# Nanobody design review: an IrrE N-terminal-like domain protein

The target was an IrrE N-terminal-like domain-containing protein from Micrococcales, possibly a single domain of it.

Target sequence: MDPELVALAEEMGWHVVYRDLGRRSGEVRSGGVIVINPRKGYLTQRMTLAHELGHVALGHDWGTRHDAAADERAADIWAAGVLIKPDDYRMAEEIVGSHPGALAKELGVTAGLVVYWQQHHQRRGTFLRVVRPAS

Starting nanobody, numbered sequentially along the chain: QVQLQESGGGLVQAGGSLRLSCAASGRIGSINVMGWYRQAPGKERELVATISNDGRTNYADSVRGRFTIARDNAKNTVYLQMNSLNPEDTAVYYCNAIGYDPGEGKFVAYWGQGTQVTVSS

Structure prediction before any mutation:
Amino acid sequence: MDPELVALAEEMGWHVVYRDLGRRSGEVRSGGVIVINPRKGYLTQRMTLAHELGHVALGHDWGTRHDAAADERAADIWAAGVLIKPDDYRMAEEIVGSHPGALAKELGVTAGLVVYWQQHHQRRGTFLRVVRPAS
Amino acid sequence: QVQLQESGGGLVQAGGSLRLSCAASGRIGSINVMGWYRQAPGKERELVATISNDGRTNYADSVRGRFTIARDNAKNTVYLQMNSLNPEDTAVYYCNAIGYDPGEGKFVAYWGQGTQVTVSS
Repeated sequence: MDPELVALAEEMGWHVVYRDLGRRSGEVRSGGVIVINPRKGYLTQRMTLAHELGHVALGHDWGTRHDAAADERAADIWAAGVLIKPDDYRMAEEIVGSHPGALAKELGVTAGLVVYWQQHHQRRGTFLRVVRPAS
Repeated sequence: QVQLQESGGGLVQAGGSLRLSCAASGRIGSINVMGWYRQAPGKERELVATISNDGRTNYADSVRGRFTIARDNAKNTVYLQMNSLNPEDTAVYYCNAIGYDPGEGKFVAYWGQGTQVTVSS
């Protein structure tokens, strides 16, 4: 698993645990726990964690039911901003061009997330920052 | 810059009640979700409850039916009504908020300093 992404989850107050979930890739459980299916490949696990963190950041309902396609889309847009760093995108684009399929392979994400990134995140400034009390 | 100010903690006997408050102050863009976490000595921090700006609530199973979260969006303040307290609820309770800061162009997570809740048997 991507250690920077796990560290981000912990900074947001969420613990990442690994359990076999059959066909499902992940879920949010009560008490601030995100469950990731270790039977899935690395890229699937990484994208799943970013997606679930999107639900957390946007205040969506916990559990396995995500009632609205809009909530799923919003979580993926959020995940794209976390997973695709602007410098990495720029370097990938110089190597393989701007086609989402080629960029997805180079960046280790799906073409759908690349499209979301191109539409919503091509400028800087979509990363989550944690603010602690000053004292 | 946003600050979270918790209040309402203290010592209470088992079976009692407390109401925690957390006010967000400063330059607040859009706070999407506010919530309460708790950490007892020697244990991992646990998410207790969250509330979104559109009123969706989530509760940990350990507190469902006993705790109620409410939010005043005009004041960017969240409240946690804690009823039927037992000694296992003893912890430092932390306020948390996640929102978009237009000055920084980013989502930001904010944490309070915490307030002690102690439930005696």

All structures and binding effects described here were predicted by computation, not measured in a laboratory.

## Round 1: N58E and I98P

Relative to the starting design, N58E with I98P made the predicted interaction much weaker. The binder's Asn58, in CDR2, had hydrogen-bonded to the backbone of target His60 and Trp62, while its CDR3 Ile98 had packed against target Ala57. The variant could not be placed reliably. Glutamate lacks asparagine's hydrogen-bond donor and proline constrains the backbone, so either could have been responsible.

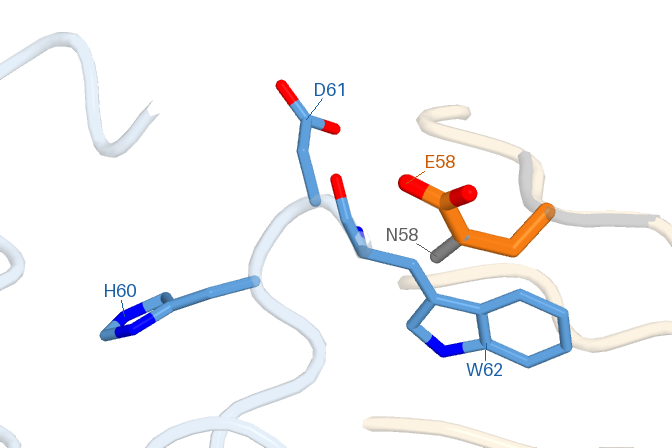
N58E, laid onto the earlier pose near target His60, Asp61 and Trp62, with the old side chain gray, the new one orange and target residues blue. Each close-up shows one of several predicted models, with close polar atoms joined by dashes; the description keeps to bonds found in a majority of the models.

## Round 2: S30I and K106R

The changes modeled here were S30I and K106R, and they appeared to enhance binding. Binder position 30, in CDR1, made no lasting contact with either side chain. In CDR3, Lys106 had rested on target Phe127, whereas Arg106 hydrogen-bonded to target Thr126, despite lying near the target's like-charged Arg129. The neighboring binder Phe107 gained packing and backbone hydrogen bonding with target Phe127. Closer pairing with the target's C-terminal stretch may explain the gain, and both changes were carried forward.

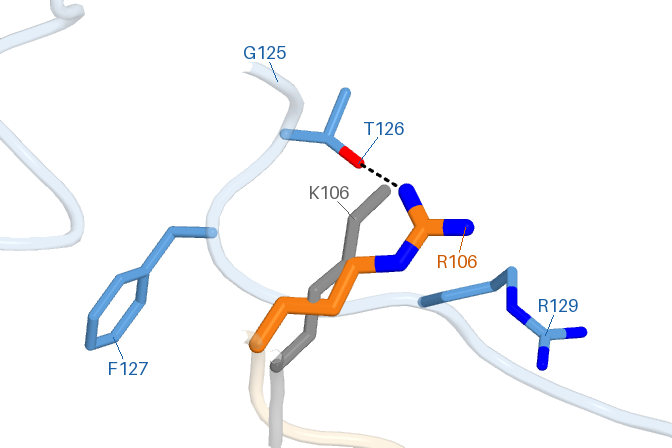
K106R beside target Gly125, Thr126, Phe127 and Arg129.

## Round 3: R56K and G105L

The variant with R56K and G105L underperformed the running best in predicted binding. In CDR2, Lys56 kept the salt bridge to target Asp71 but lost arginine's packing on target His60 and Asp61. In CDR3, Gly105 had grazed target Arg123, and leucine found no consistent partner. Arginine's broad, flat end may suit this loop better than lysine's, although the changes were not separated.

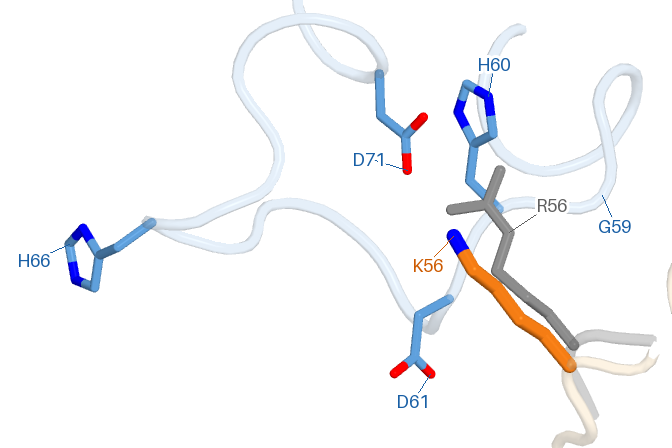
R56K with target Gly59, His60, Asp61, His66 and Asp71.

## Round 4: S52T and I98V

With the running best as the baseline, S52T and I98V sharply lowered predicted affinity. The binder's CDR2 Ser52 had lain against target Gly59, and its Ile98 against target Ala57. No dependable binding arrangement emerged for the variant. An added methyl group at position 52 might have crowded the target, or a missing one at 98 might have loosened the fit.

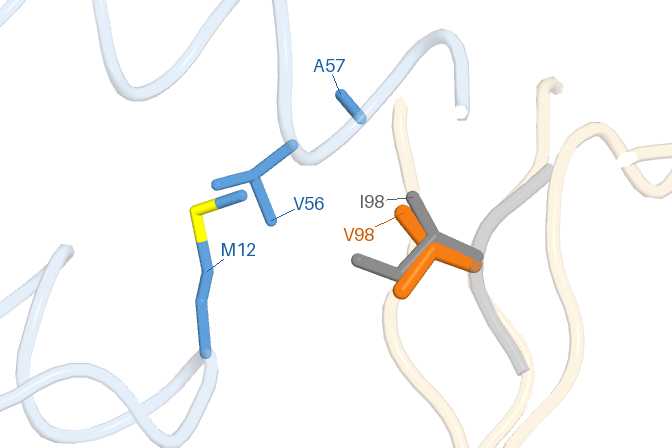
I98V, laid onto the earlier pose among target Met12, Val56 and Ala57.

## Round 5: G105D and F107K

With G105D and F107K, both in CDR3, predicted binding improved over the running best. Binder Phe107 had packed on target Leu58, Trp78, Phe127 and Leu128 and paired with the backbone of target Phe127 and Arg129. Lys107 only brushed target Glu11, and Asp105 lost glycine's faint contact with target Arg123.

These losses did not explain the gain, but the binder also shifted on the target. Its Ile98 reached target Met12, and its Asn32 and Tyr37 hydrogen-bonded to the backbone of target Ala57 and Gly13, respectively, while some older contacts disappeared. The new placement may have been the benefit. Both changes were kept.

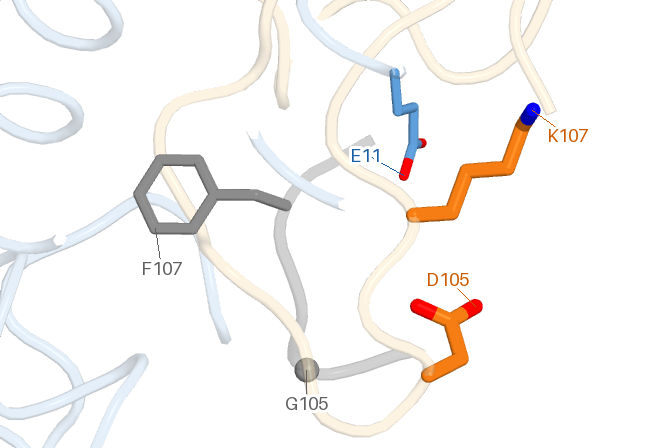
F107K and G105D with target Glu11, the old binder laid onto the new pose.

## Round 6: G99N and D101L

Relative to the running best, G99N with D101L greatly weakened the predicted interaction. In CDR3, Gly99 had lightly touched target Ala57, and Asp101 had formed a salt bridge with target Arg129. The variant's placement was uncertain. Leucine cannot maintain a charge pair, and replacing glycine may also have restricted the loop's shape.

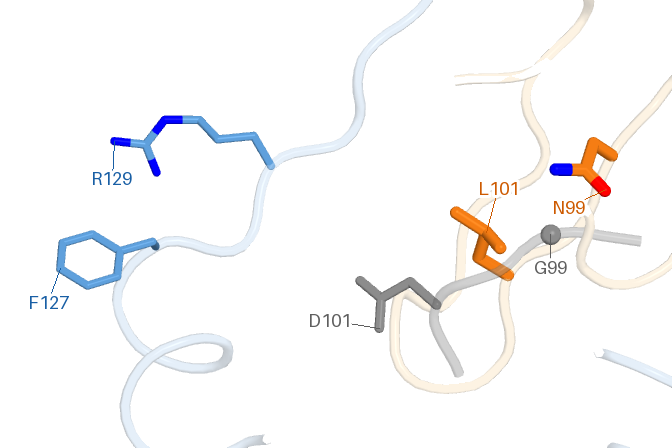
D101L and G99N, with target Phe127 and Arg129.

## Round 7: R56W and Y59R

Modeled together, R56W and Y59R appeared to impair binding severely, leaving no trustworthy complex. The binder's Arg56 had packed on target His60 and paired with target Asp71, while its CDR2 Tyr59 had only skimmed target Ser30 and Trp62. Tryptophan's bulk and lack of charge made it the likelier cause, since it replaced the more engaged residue.

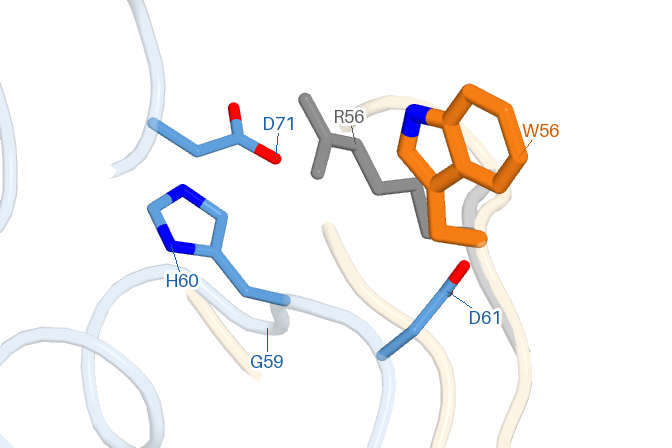
R56W, laid onto the earlier pose near target Gly59, His60, Asp61 and Asp71.

## Round 8: Y59R and V108A

The variant with Y59R and V108A outperformed the running best in predicted binding. Binder Arg59 remained as peripheral as tyrosine had been. In CDR3, Val108 had packed on target Leu8 and Met12, whereas Ala108 lay against target Glu11 and kept its backbone hydrogen bond to that residue. Binder Tyr100 now packed on target Leu8 and Trp78, perhaps using the room freed, although some nearby hydrogen bonds were lost.

Both changes were carried forward. Arginine's acceptance at position 59 pointed further to R56W as the problem in round 7.

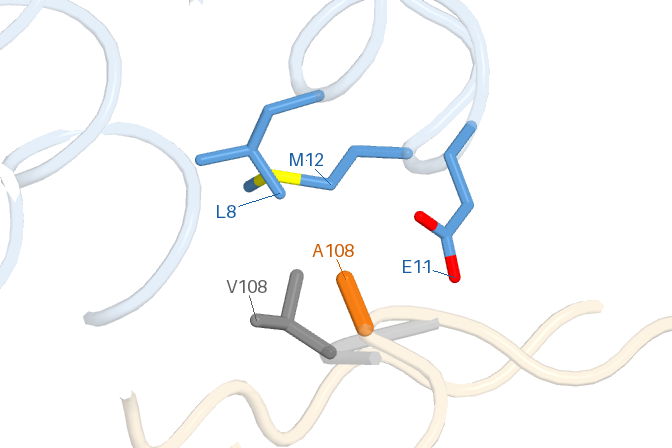
V108A beside target Leu8, Glu11 and Met12.

## Round 9: N58Y

Against the running best, N58Y lowered predicted affinity by a wide margin. The binder's Asn58 had hydrogen-bonded to the backbone of target His60 and Trp62 and packed on target Asp61 and Trp62. Tyrosine traded all of this for a hydrogen bond to the backbone of target Gly31. This single change suggested that the loop needed a compact amide, able to both donate and accept hydrogen bonds.

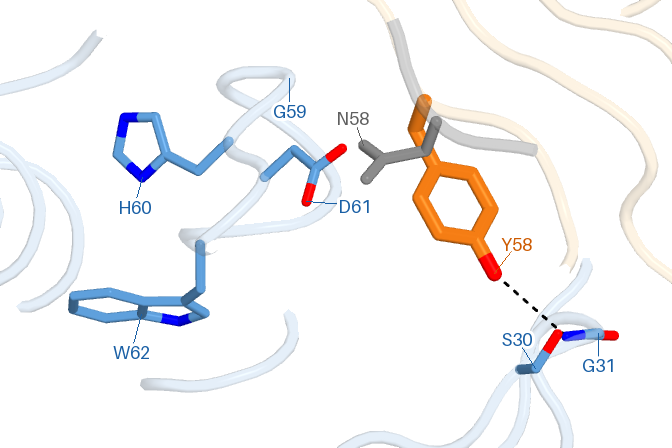
N58Y with target Ser30, Gly31 and the stretch from Gly59 to Trp62.

## Round 10: R59Y and I98M

With R59Y and I98M, predicted binding deteriorated markedly versus the running best. Binder position 59 stayed at the margin. Met98 kept isoleucine's contacts with target Met12 and Ala57 and added Val56, but the binder's Tyr37, Leu47 and Asp61 lost hydrogen bonds to target Gly13, Gly31 and Ser30, respectively. The longer side chain may have unseated the framework, though the return to tyrosine could also have contributed.

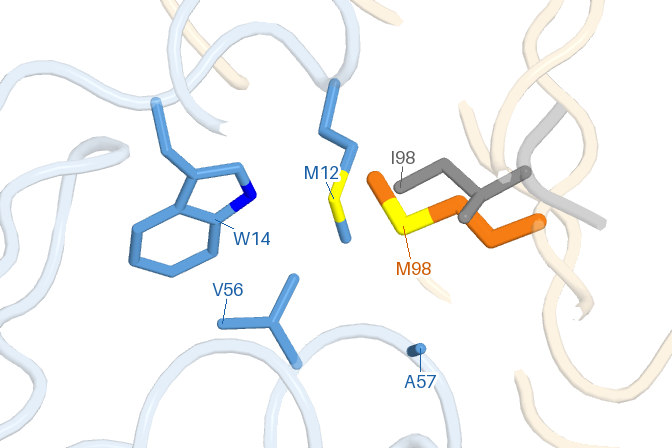
I98M among target Met12, Trp14, Val56 and Ala57.

## Round 11: N32I and R59T

Relative to the running best, N32I with R59T made the predicted interaction far weaker, and no reliable placement was found. The binder's CDR1 Asn32 had only grazed target Ala57, and its Arg59 had only grazed target Ser30 and Trp62. Such light contacts did not explain the loss. Branched side chains may have altered the binder's own loops.

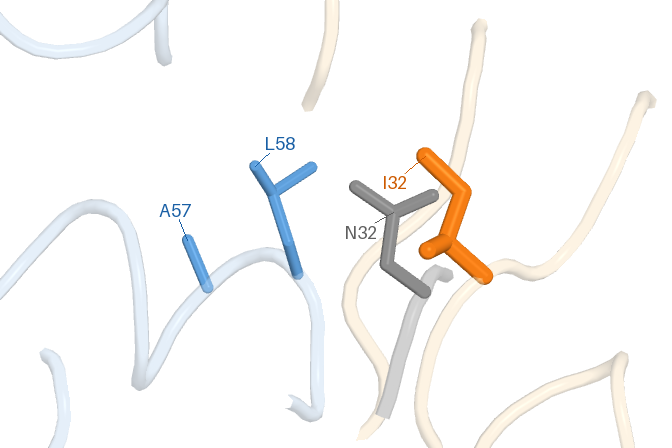
N32I near target Ala57 and Leu58.

## Round 12: A109V

The change modeled here was A109V, and it appeared to impair binding. In CDR3, Ala109 had sat lightly against target Glu11 and Met12. Valine packed on Met12, but the adjacent binder Ala108 lost its packing and backbone hydrogen bond with Glu11. The extra bulk probably held this segment away from the target helix.

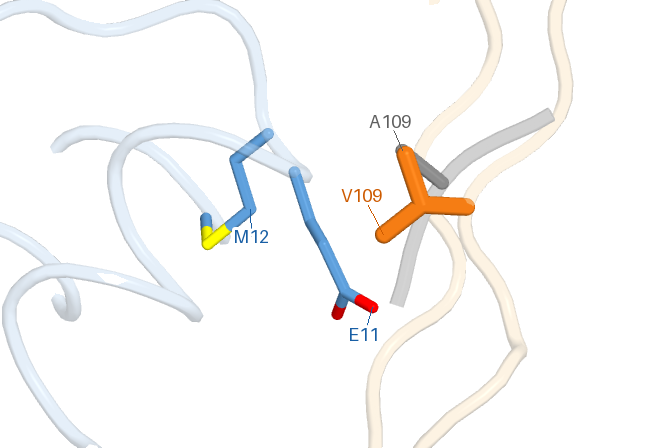
A109V beside target Glu11 and Met12.

## Round 13: N58T and Y100D

The variant with N58T and Y100D fell far short of the running best in predicted binding, and its position on the target was unresolved. Threonine removed the binder's amide from the loop around target His60 and Trp62. Aspartate put a charge where CDR3 Tyr100 had covered the target's hydrophobic Leu8, Trp78 and Val82. Either could have been costly, and the result fitted the earlier losses at binder position 58.

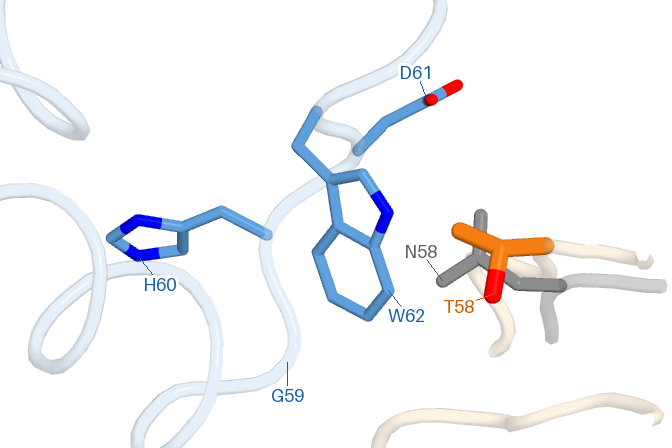
N58T, laid near target Gly59, His60, Asp61 and Trp62.

## Round 14: K107W

With the running best as the baseline, K107W raised predicted affinity. The binder's Lys107 had scarcely reached target Glu11, whereas tryptophan packed against target Ala57 and Trp78. Binder Arg106 gained a salt bridge with Glu11, and binder Ala109 gained packing and a backbone hydrogen bond there.

Binder Tyr100 gave up target Leu8 and Trp78, suggesting that the indole took over part of that hydrophobic patch. Aromatic character alone seemed insufficient, since phenylalanine had been replaced profitably in round 5, in a different pose and sequence. K107W was kept.

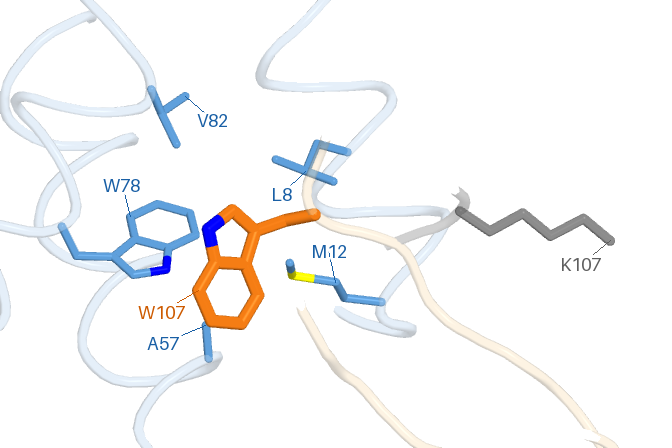
K107W with target Leu8, Met12, Ala57, Trp78 and Val82, the old binder laid onto the new pose.

## Round 15: R59H

With R59H, predicted binding held about steady versus the running best. Both binder side chains made only glancing contact with target Trp62, so a full positive charge seemed unnecessary here. Arginine was retained.

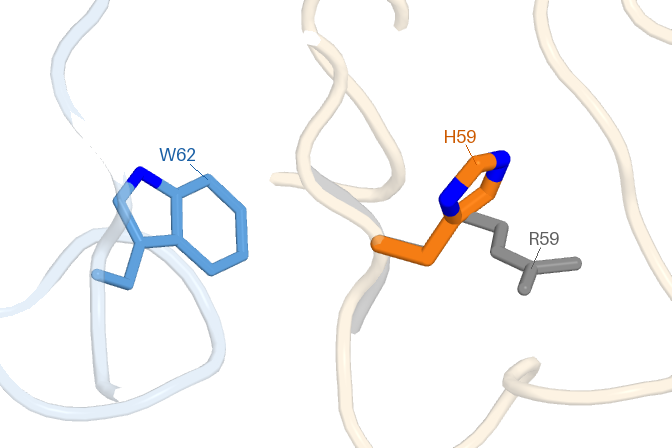
R59H near target Trp62.

## Round 16: T50L

Relative to the running best, T50L made the predicted interaction much weaker. In CDR2, Thr50 had just touched target Trp62. Leucine packed on target Trp14 and Trp62, but the binder shifted. Its Tyr37 lost the hydrogen bond to the backbone of target Met12, and its Leu47 lost backbone pairing with target Gly31 and packing on Trp62. Binder Arg45 and Arg106 also came close to target Arg132 and Arg129, respectively. Leucine probably acted as a wedge.

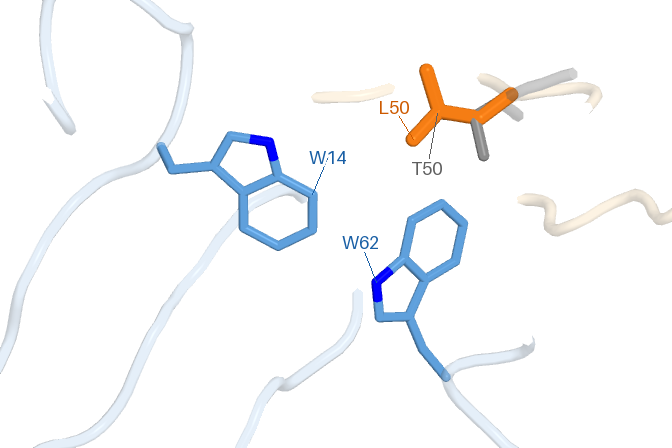
T50L with target Trp14 and Trp62.

## The final design

The best design came from round 14 and differed from the start by S30I, Y59R, G105D, K106R, F107W and V108A. Its predicted binding was far better than the start's, and its interface was modeled with confidence.

Final sequence: QVQLQESGGGLVQAGGSLRLSCAASGRIGIINVMGWYRQAPGKERELVATISNDGRTNRADSVRGRFTIARDNAKNTVYLQMNSLNPEDTAVYYCNAIGYDPGEDRWAAYWGQGTQVTVSS

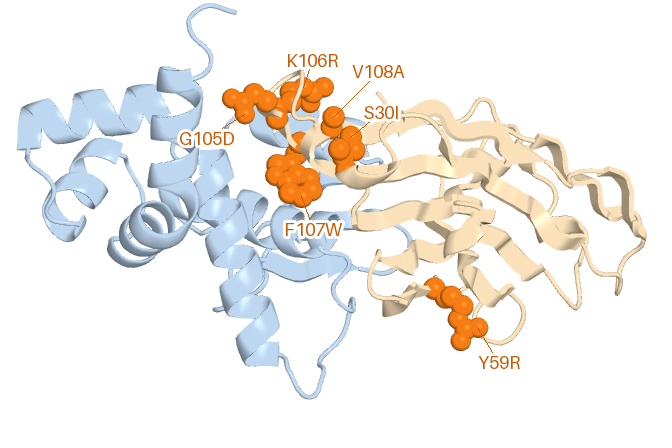
The final complex, with the target pale blue, the binder pale orange and side chains that differ from the start as orange spheres.

## What the target wants from a binder

The predictions favored a compact amide at binder position 58, bonded to the backbone of target His60 and Trp62, and arginine at 56, paired with target Asp71. Framework Tyr37, Leu47 and Trp111 supported these throughout the search and ended against target Glu11 to Trp14, Gly31 and Gly32.

In CDR3, the favored arrangement put Ile98 on target Met12 and Ala57, Trp107 on target Ala57 and Trp78, and Arg106 opposite target Glu11, with small residues at 108 and 109. Every replacement of Ile98 fared badly, though each came with a second change. The starting design's backbone pairing with the target's C-terminal stretch proved dispensable in the models, and binder position 59 accepted arginine or histidine.

The predictions argued against replacing the binder's Asn58, removing its positive charge at 56, or adding bulk at 50 or 109. Extra hydrophobic contact was repeatedly disfavored when it came at the expense of backbone hydrogen bonds.